A binder for Cx9C motif-containing protein 4 faces a mixed chemical problem: it must cover hydrophobic side chains on a largely helical surface while satisfying the amides and charges around them, which are costly to strip of water.

Target sequence: MPQKDPCQKQACEIQKCLQANNYMESKCQAVIQELRKCCARYPKGRSPVCSGFEKEEEEKLALKSASK

Starting minibinder: SKKLEKELIKDLYDILDALVKLAKKDKSVKKLRRIFMLASNFILGKIDDKEIGENILKFFKKIKKAAKDDKDVKKIKKLKKEFRKFVKAQN

The two are predicted to dock like this:
């Protein structure tokens, strides 16, 4: 198999949860938190699965810098 | 092979249908952004071919925008048909 994203399992669990719950994110917070935990273990850019969370963090930092 | 597995293709269609439904609901702006982000995470991790994954996301963005901004049923159907052709071409 090609190089696997270290957090792919957690992303798959989120998709399964969303499919089972009519894409209601509120019912899937536990599995989403597991992906956040996994993403926290790795440097930015290491995990494509984590890119959405990394973009959110960058936006927060950009707002913080602008309000300096 | 670089092929898209049948289960993955089914997941892609499920995500697409969910994005269209959420985009048509006015109250789903934040939910739409969140579901698209979660779907992007899934797709980028599951599809080894970066170019294929990025093209799928481009289709999803176009269809999402057509459903949200234009609500143009003909445009949505056309884009879905093009997406299905793209997916078939990968296998």
């Amino acid at each position: 198999m090609p190089q696997k994203d270290p957090c792919q399992k957690q992303a798959c669990e989120i998709q399964k949860c969303l499919q089972a719950n009519n894409y209601m994110e509120s019912k899937c917070q536990a599995v989403i938190q597991e992906l956040r935990k996994c993403c926290a273990r790795y440097p930015k850019g290491r995990s494509p699965v984590c890119s959405g969370f990394e973009k959110e963090e960058e936006e927060k930092l950009a707002l913080k810098s602008a309000s300096k | 092979s670089k092929k898209l597995e049948k289960e993955l293709i089914k997941d892609l269609y499920d995500i697409l249908d969910a994005l269209v439904k959420l985009a048509k609901k006015d109250k789903s702006v934040k939910k739409l952004r969140r579901i698209f982000m979660l779907a992007s995470n899934f797709i980028l991790g599951k599809i080894d071919d970066k170019e294929i994954g990025e093209n799928i996301l481009k289709f999803f963005k176009k269809i999402k925008k057509a459903a949200k901004d234009d609500k143009d049923v003909k445009k949505i159907k056309k884009l879905k048909k093009e997406f299905r052709k793209f997916v078939k071409a990968q296998n």

Every structure and binding effect here, however believable, is computed rather than measured. Each variant is made from the incumbent, the best design so far, and compared with it. Swapped residues belong to the binder, and their contact partners to the target.

## Variant 1

What follows from swapping aspartate 14 to lysine, alanine 18 to leucine and arginine 33 to phenylalanine? Asp14 hydrogen-bonds to target Gln19, Ala18 touches Tyr23, and Arg33 has no regular partner.

Result: The variant is predicted to bind much more weakly. No reliable arrangement of the complex emerges, so the cause is unclear.

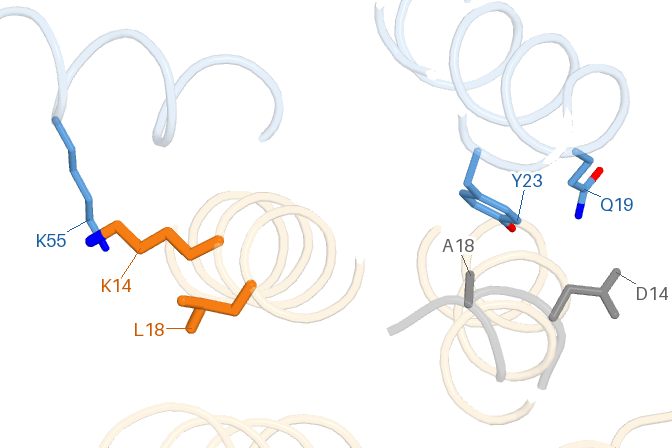
Aspartate 14 to lysine and alanine 18 to leucine, overlaid on the earlier pose near target Gln19, Tyr23 and Lys55, with old side chains gray, new ones orange and the target's blue. Each close-up shows one of several predicted models, with close polar atoms joined by dashes; a bond that most other predictions lack is treated as absent in the text.

## Variant 2

Arg34 forms salt bridges with target Glu25 and Glu56, Asn41 hydrogen-bonds to the backbone of Val49 and Gly52, and the Lys46 backbone bonds to Gln8. How do arginine 34 to valine, asparagine 41 to phenylalanine and lysine 46 to phenylalanine fare?

Result: A large predicted loss. The binder cannot be placed with confidence, perhaps because it gives up several polar links.

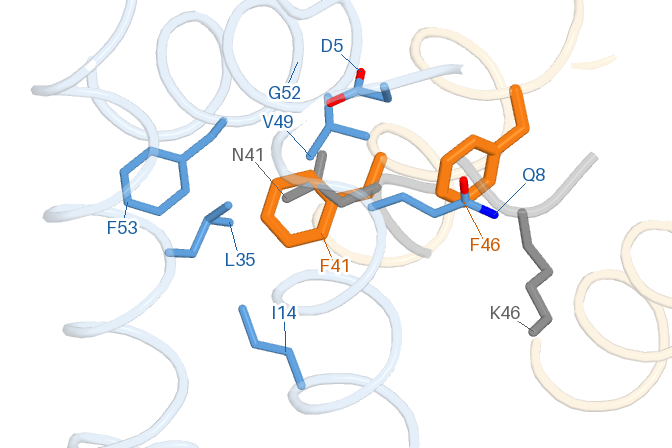
Asparagine 41 and lysine 46 to phenylalanine, near target Gln8, Val49 and Gly52.

## Variant 3

What about aspartate 14 to asparagine, phenylalanine 42 to arginine and lysine 46 to glycine? Asp14 bonds to target Gln19, Phe42 rests against Cys12 and Gln15, and the Lys46 backbone bonds to Gln8.

Result: The swaps are predicted to weaken binding. Arg42 keeps the ring's partners and adds Ala11 and Gln8, but Asn14 loses Gln19, and binder Leu38 leaves target Ile14 and Leu18. Those losses probably outweigh the additions.

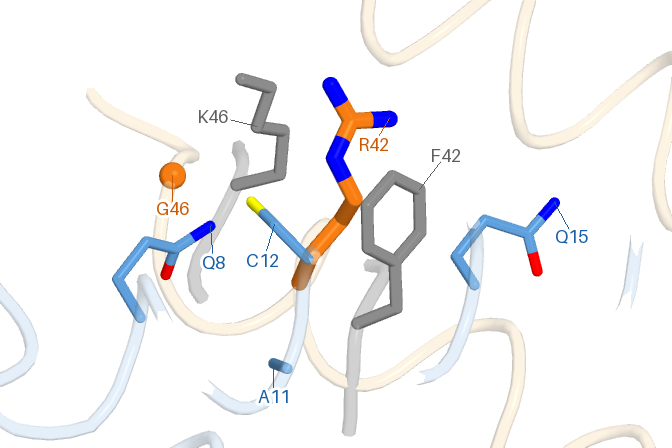
Phenylalanine 42 to arginine and lysine 46 to glycine, near target Gln8, Cys12 and Gln15.

## Variant 4

Ala39 lacks a steady partner, Leu44 touches target Pro48, and Asp48, in a binder loop, grazes Lys4. What comes of alanine 39 to glutamate, leucine 44 to valine and aspartate 48 to leucine?

Result: A predicted gain, and a new incumbent. Val44 keeps Pro48, Glu39 brushes Gln15, Leu18 and Tyr23, and Leu48 skims Pro2 and Gln3. Such faint contacts do not explain the gain.

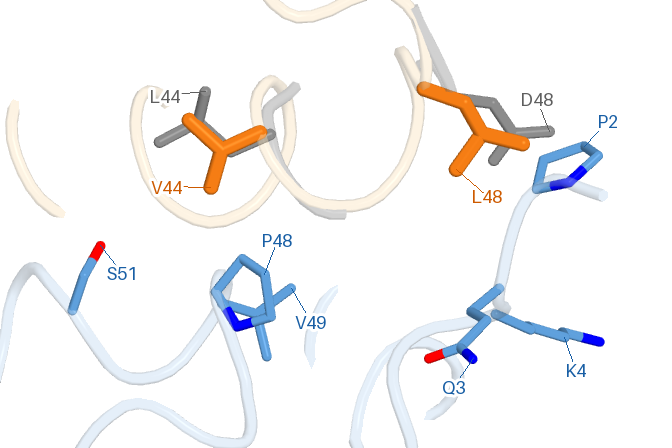
Leucine 44 to valine and aspartate 48 to leucine, near target Gln3, Lys4 and Pro48.

## Variant 5

How does binding respond to valine 20 to arginine, valine 44 to leucine and asparagine 91 to glutamine? Of these, only Val44 steadily touches the target, at Pro48.

Result: This variant is predicted to bind more tightly and becomes the incumbent. Arg20 pairs with target Glu59, Gln91 bonds to Gln19, and binder Asp17 pairs with Lys55, although some other first-helix contacts disappear. The salt bridges plausibly help, while Leu44 simply retains Pro48.

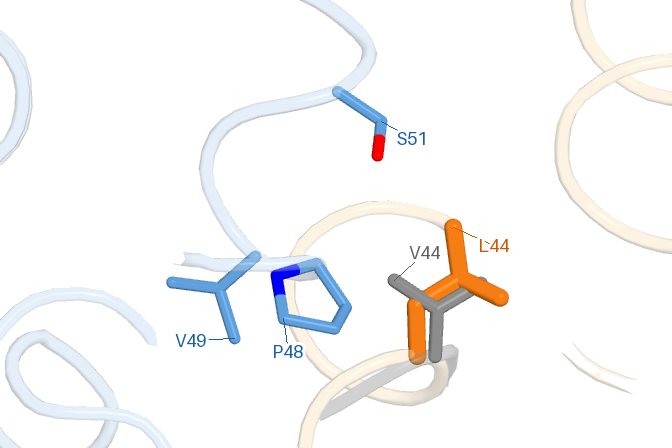
Valine 44 to leucine, near target Pro48, Val49 and Ser51.

## Variant 6

Asp17 and Arg20 pair with target Lys55 and Glu59, while Ile35 grazes Leu18, Tyr23 and Glu25. What do aspartate 17 to arginine, arginine 20 to histidine and isoleucine 35 to tryptophan do?

Result: They are predicted to be very harmful. No dependable complex forms in the model; broken salt bridges or tryptophan's bulk could be responsible.

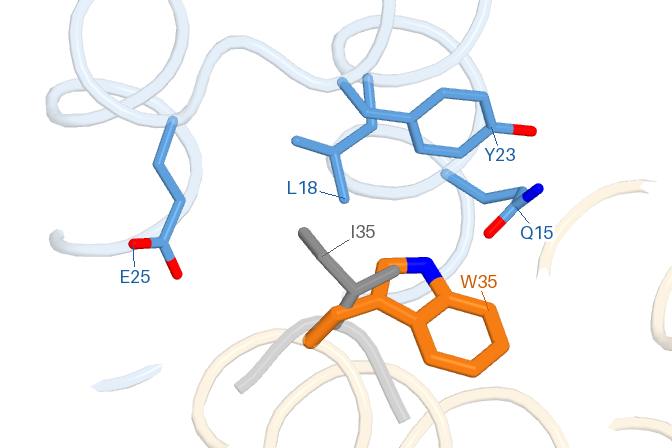
Isoleucine 35 to tryptophan, near target Leu18, Tyr23 and Glu25.

## Variant 7

What happens with leucine 12 to phenylalanine, tyrosine 13 to arginine and asparagine 41 to isoleucine? Leu12 touches target Ser51, Tyr13 touches Lys55, and Asn41 meets Val49 and bonds to the Gly52 backbone.

Result: The swaps are predicted to strengthen binding and are carried forward. Phe12 covers Ser51 and Gly52, Arg13 pairs with Glu58, and Ile41, on the second helix, nestles among Ala11, Ile14, Leu35 and Phe53. Hydrophobic burial may repay the lost hydrogen bond, but no swap is tested alone.

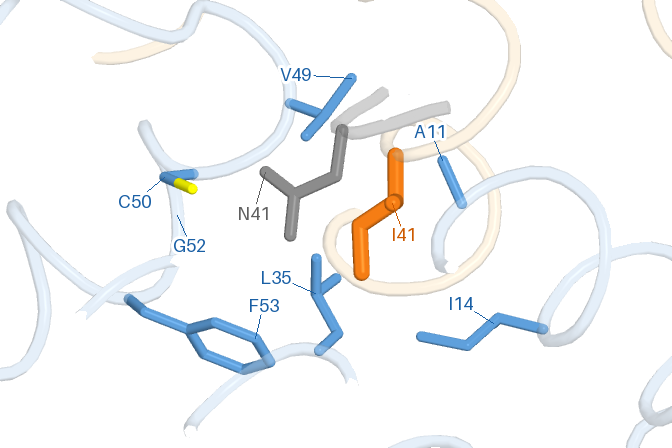
Asparagine 41 to isoleucine, near target Ala11, Ile14, Leu35 and Phe53.

## Variant 8

Phe12 covers target Ser51 and Gly52, Leu48 touches Gln3, and Lys88 touches Gln19. Where do phenylalanine 12 to leucine, leucine 48 to tyrosine and lysine 88 to histidine lead?

Result: To a predicted loss. Tyr48 spans Gln3 to Asp5 and His88 bonds to Gln19 and Tyr23, but Leu12 hardly reaches its partners. The ring's packing may matter more than the added contacts.

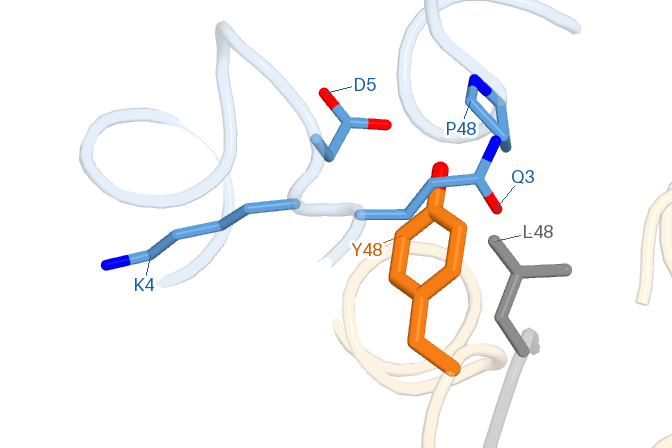
Leucine 48 to tyrosine, near target Gln3, Lys4 and Asp5.

## Variant 9

What is the effect of arginine 34 to asparagine, glutamate 39 to valine and isoleucine 47 to tyrosine? Arg34 bridges target Glu25 and Glu56, Glu39 touches Tyr23, and Ile47 touches Pro48.

Result: The variant is predicted to bind far more weakly. Val39 keeps Tyr23, but Asn34 trades the salt bridges for a hydrogen bond to Glu25, and Tyr47 leaves Pro48. Both changes probably cost something.

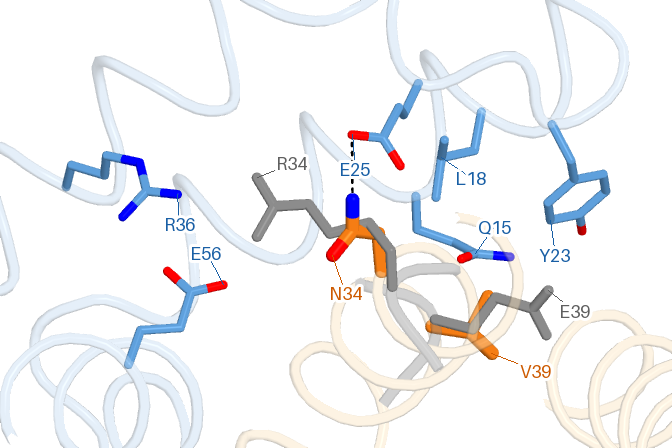
Arginine 34 to asparagine and glutamate 39 to valine, near target Tyr23, Glu25 and Glu56.

## Variant 10

Arg13 pairs with target Glu58, while Ile47 and Leu48 touch Pro48 and Gln3. How do arginine 13 to lysine, isoleucine 47 to alanine and leucine 48 to glutamate compare?

Result: They are predicted to be harmful. Lys13 keeps the salt bridge and Glu48 meets Lys4, but Ala47 seems too short for Pro48, and binder Ile41 loses target Ile14.

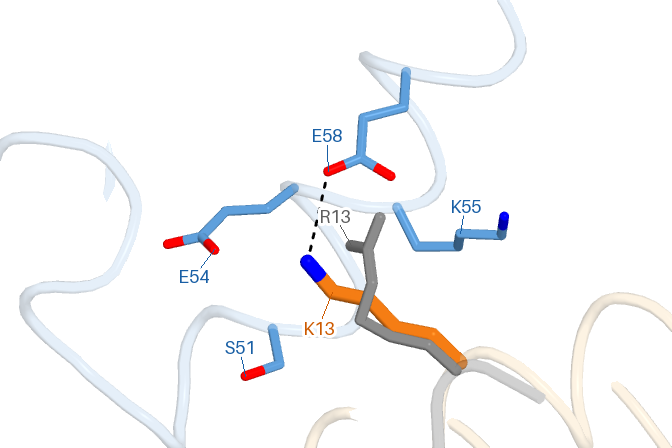
Arginine 13 to lysine, near target Lys55 and Glu58.

## Variant 11

What if arginine 13 to lysine and leucine 48 to glutamate come with leucine 38 to isoleucine? Arg13 meets target Glu58, Leu48 meets Gln3, and Leu38 lies against Glu25 and Ile32.

Result: The predicted loss is large. Glu48 keeps Gln3, but Ile38 shifts to Leu18, Lys13 loses Glu58, and binder Ile41 loses Ile14. Branching nearer the backbone at position 38 may disturb the fit.

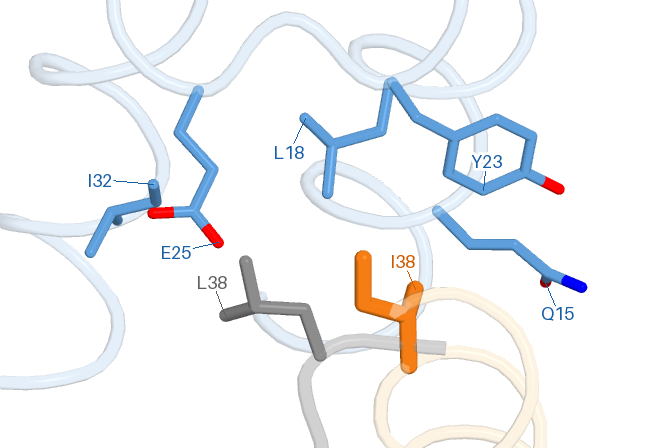
Leucine 38 to isoleucine, near target Leu18, Glu25 and Ile32.

## Variant 12

Arg20 pairs with target Glu59, Phe42 covers Cys12 and Gln15, and Arg84 touches Tyr23. What follows from arginine 20 to lysine, phenylalanine 42 to leucine and arginine 84 to glutamate?

Result: The swaps are predicted to weaken binding greatly. Leu42 retains both partners, but Lys20 and Glu84 scarcely reach theirs, suggesting that the lost salt bridge and Tyr23 packing contribute.

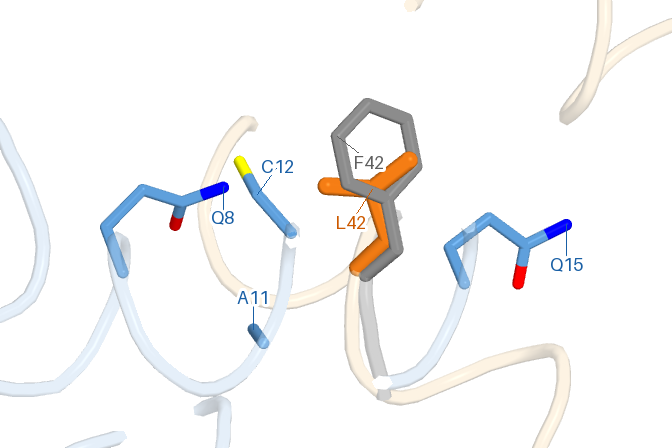
Phenylalanine 42 to leucine, near target Gln8, Cys12 and Gln15.

## Variant 13

How do leucine 38 to phenylalanine, glycine 45 to tyrosine and valine 87 to isoleucine fare? Leu38 touches target Glu25 and Ile32, Gly45 skims Asp5, Gln8 and Val49, and Val87 grazes Gln15.

Result: A large predicted loss. Phe38 reaches Ile14, Leu18, Ile32 and Phe53, and Tyr45 meets Gln8, yet the binder's loop releases Pro48 and Gln3. Added bulk may displace neighbouring contacts.

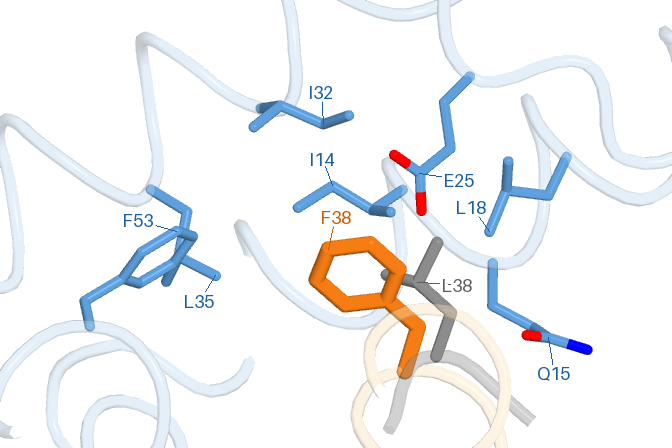
Leucine 38 to phenylalanine, with the old binder overlaid on the new pose, near target Ile14, Leu18, Ile32 and Phe53.

## Variant 14

Phe12 covers target Ser51 and Gly52, Leu38 meets Glu25 and Ile32, and Phe42 meets Cys12 and Gln15. What about phenylalanine 12 to asparagine, leucine 38 to lysine and phenylalanine 42 to tyrosine?

Result: This set is predicted to be very harmful. The binder's placement is uncertain, possibly because polar groups are costly to bury where hydrophobic ones sat.

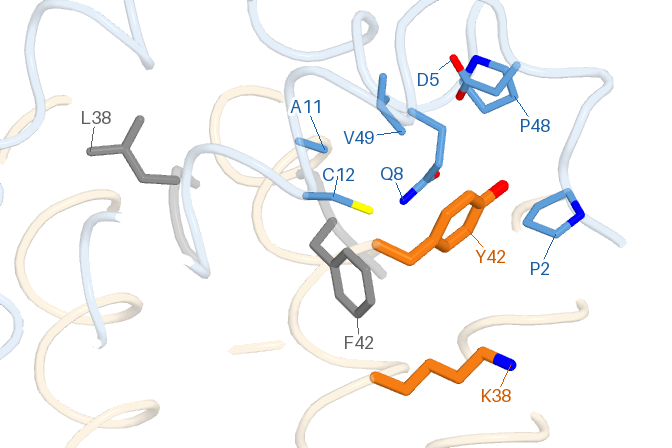
Phenylalanine 42 to tyrosine and leucine 38 to lysine, shown with target Gln8, Ala11 and Cys12.

## Variant 15

What comes of arginine 13 to tyrosine, isoleucine 41 to asparagine and glutamine 91 to asparagine? Arg13 pairs with target Glu58, Ile41 occupies the cluster around Ile14, and Gln91 meets Gln15 and Gln19.

Result: The variant is predicted to bind more weakly. Tyr13 and Asn41 bond to the backbone of Ser51 and Gly52 respectively, and Asn91 keeps Gln19. These bonds apparently cannot replace the salt bridge and hydrophobic packing.

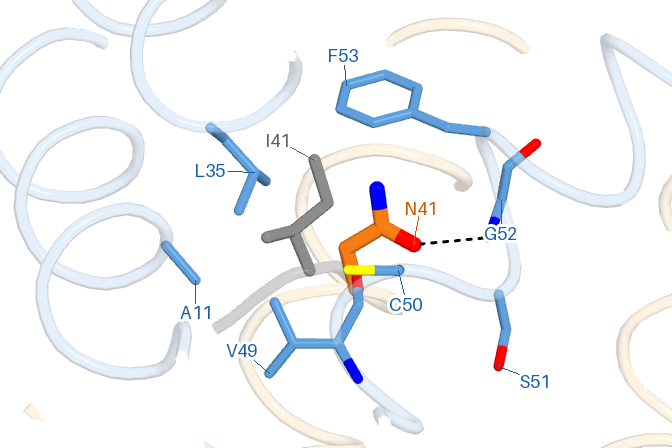
Isoleucine 41 to asparagine, near target Val49, Gly52 and Phe53.

## Variant 16

Phe12 covers target Ser51 and Gly52, Arg13 pairs with Glu58, and Glu39 touches Tyr23. What do phenylalanine 12 to leucine, arginine 13 to lysine and glutamate 39 to aspartate do?

Result: They are predicted to weaken binding sharply. Asp39 bonds to Gln15, Leu12 and Lys13 only graze the target, and the bridges to Glu58 and Glu56 vanish. Reach probably matters even when charge is conserved.

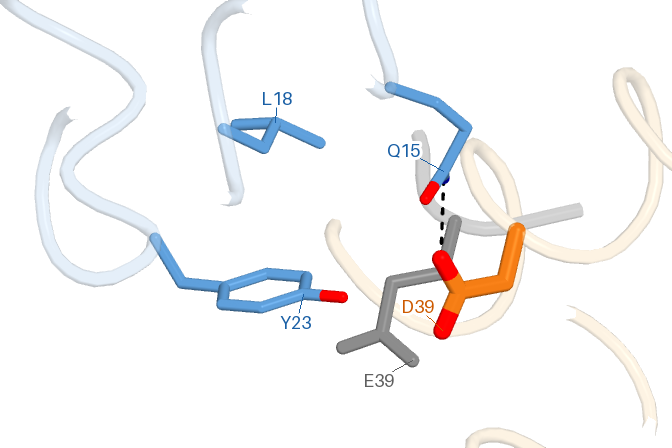
Glutamate 39 to aspartate, near target Gln15, Leu18 and Tyr23.

## What the predictions favor

Variant 7, which builds on variants 4 and 5, is the best design and is predicted to bind far more tightly than the start.

Final sequence: SKKLEKELIKDFRDILDALRKLAKKDKSVKKLRRIFMLESIFILGKILDKEIGENILKFFKKIKKAAKDDKDVKKIKKLKKEFRKFVKAQQ

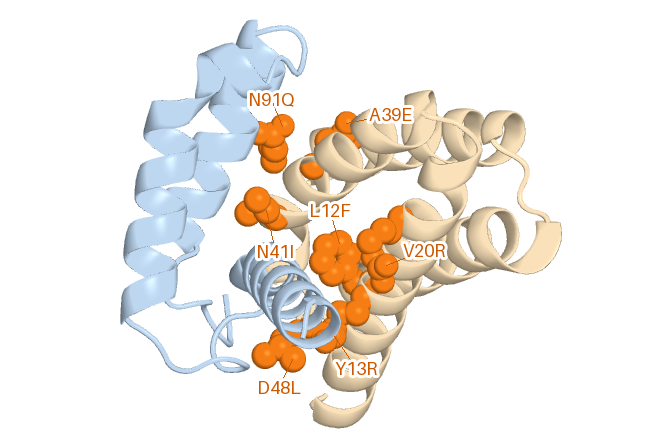
The final complex, with the target pale blue, the binder pale orange and side chains that differ from the start as orange spheres.

Because swaps come in groups, preferences at single positions are inferences. The predictions favor a hydrophobic second helix on the binder: Ile41 among target Ala11, Ile14, Leu35 and Phe53, flanked by binder Met37, Leu38 and Phe42. They also favor an aromatic Phe12 over target Ser51 and Gly52, and aliphatic side chains at binder positions 44 and 47 against target Pro48.

Around this core they favor complementary charges: binder Arg13 for target Glu58, Arg20 for Glu59, Arg34 for Glu25 and Glu56, and Asp17 for Lys55. They disfavor shortening or neutralizing those arginines, reshaping Leu38, and putting polar side chains into the core, even when new contacts appear in exchange.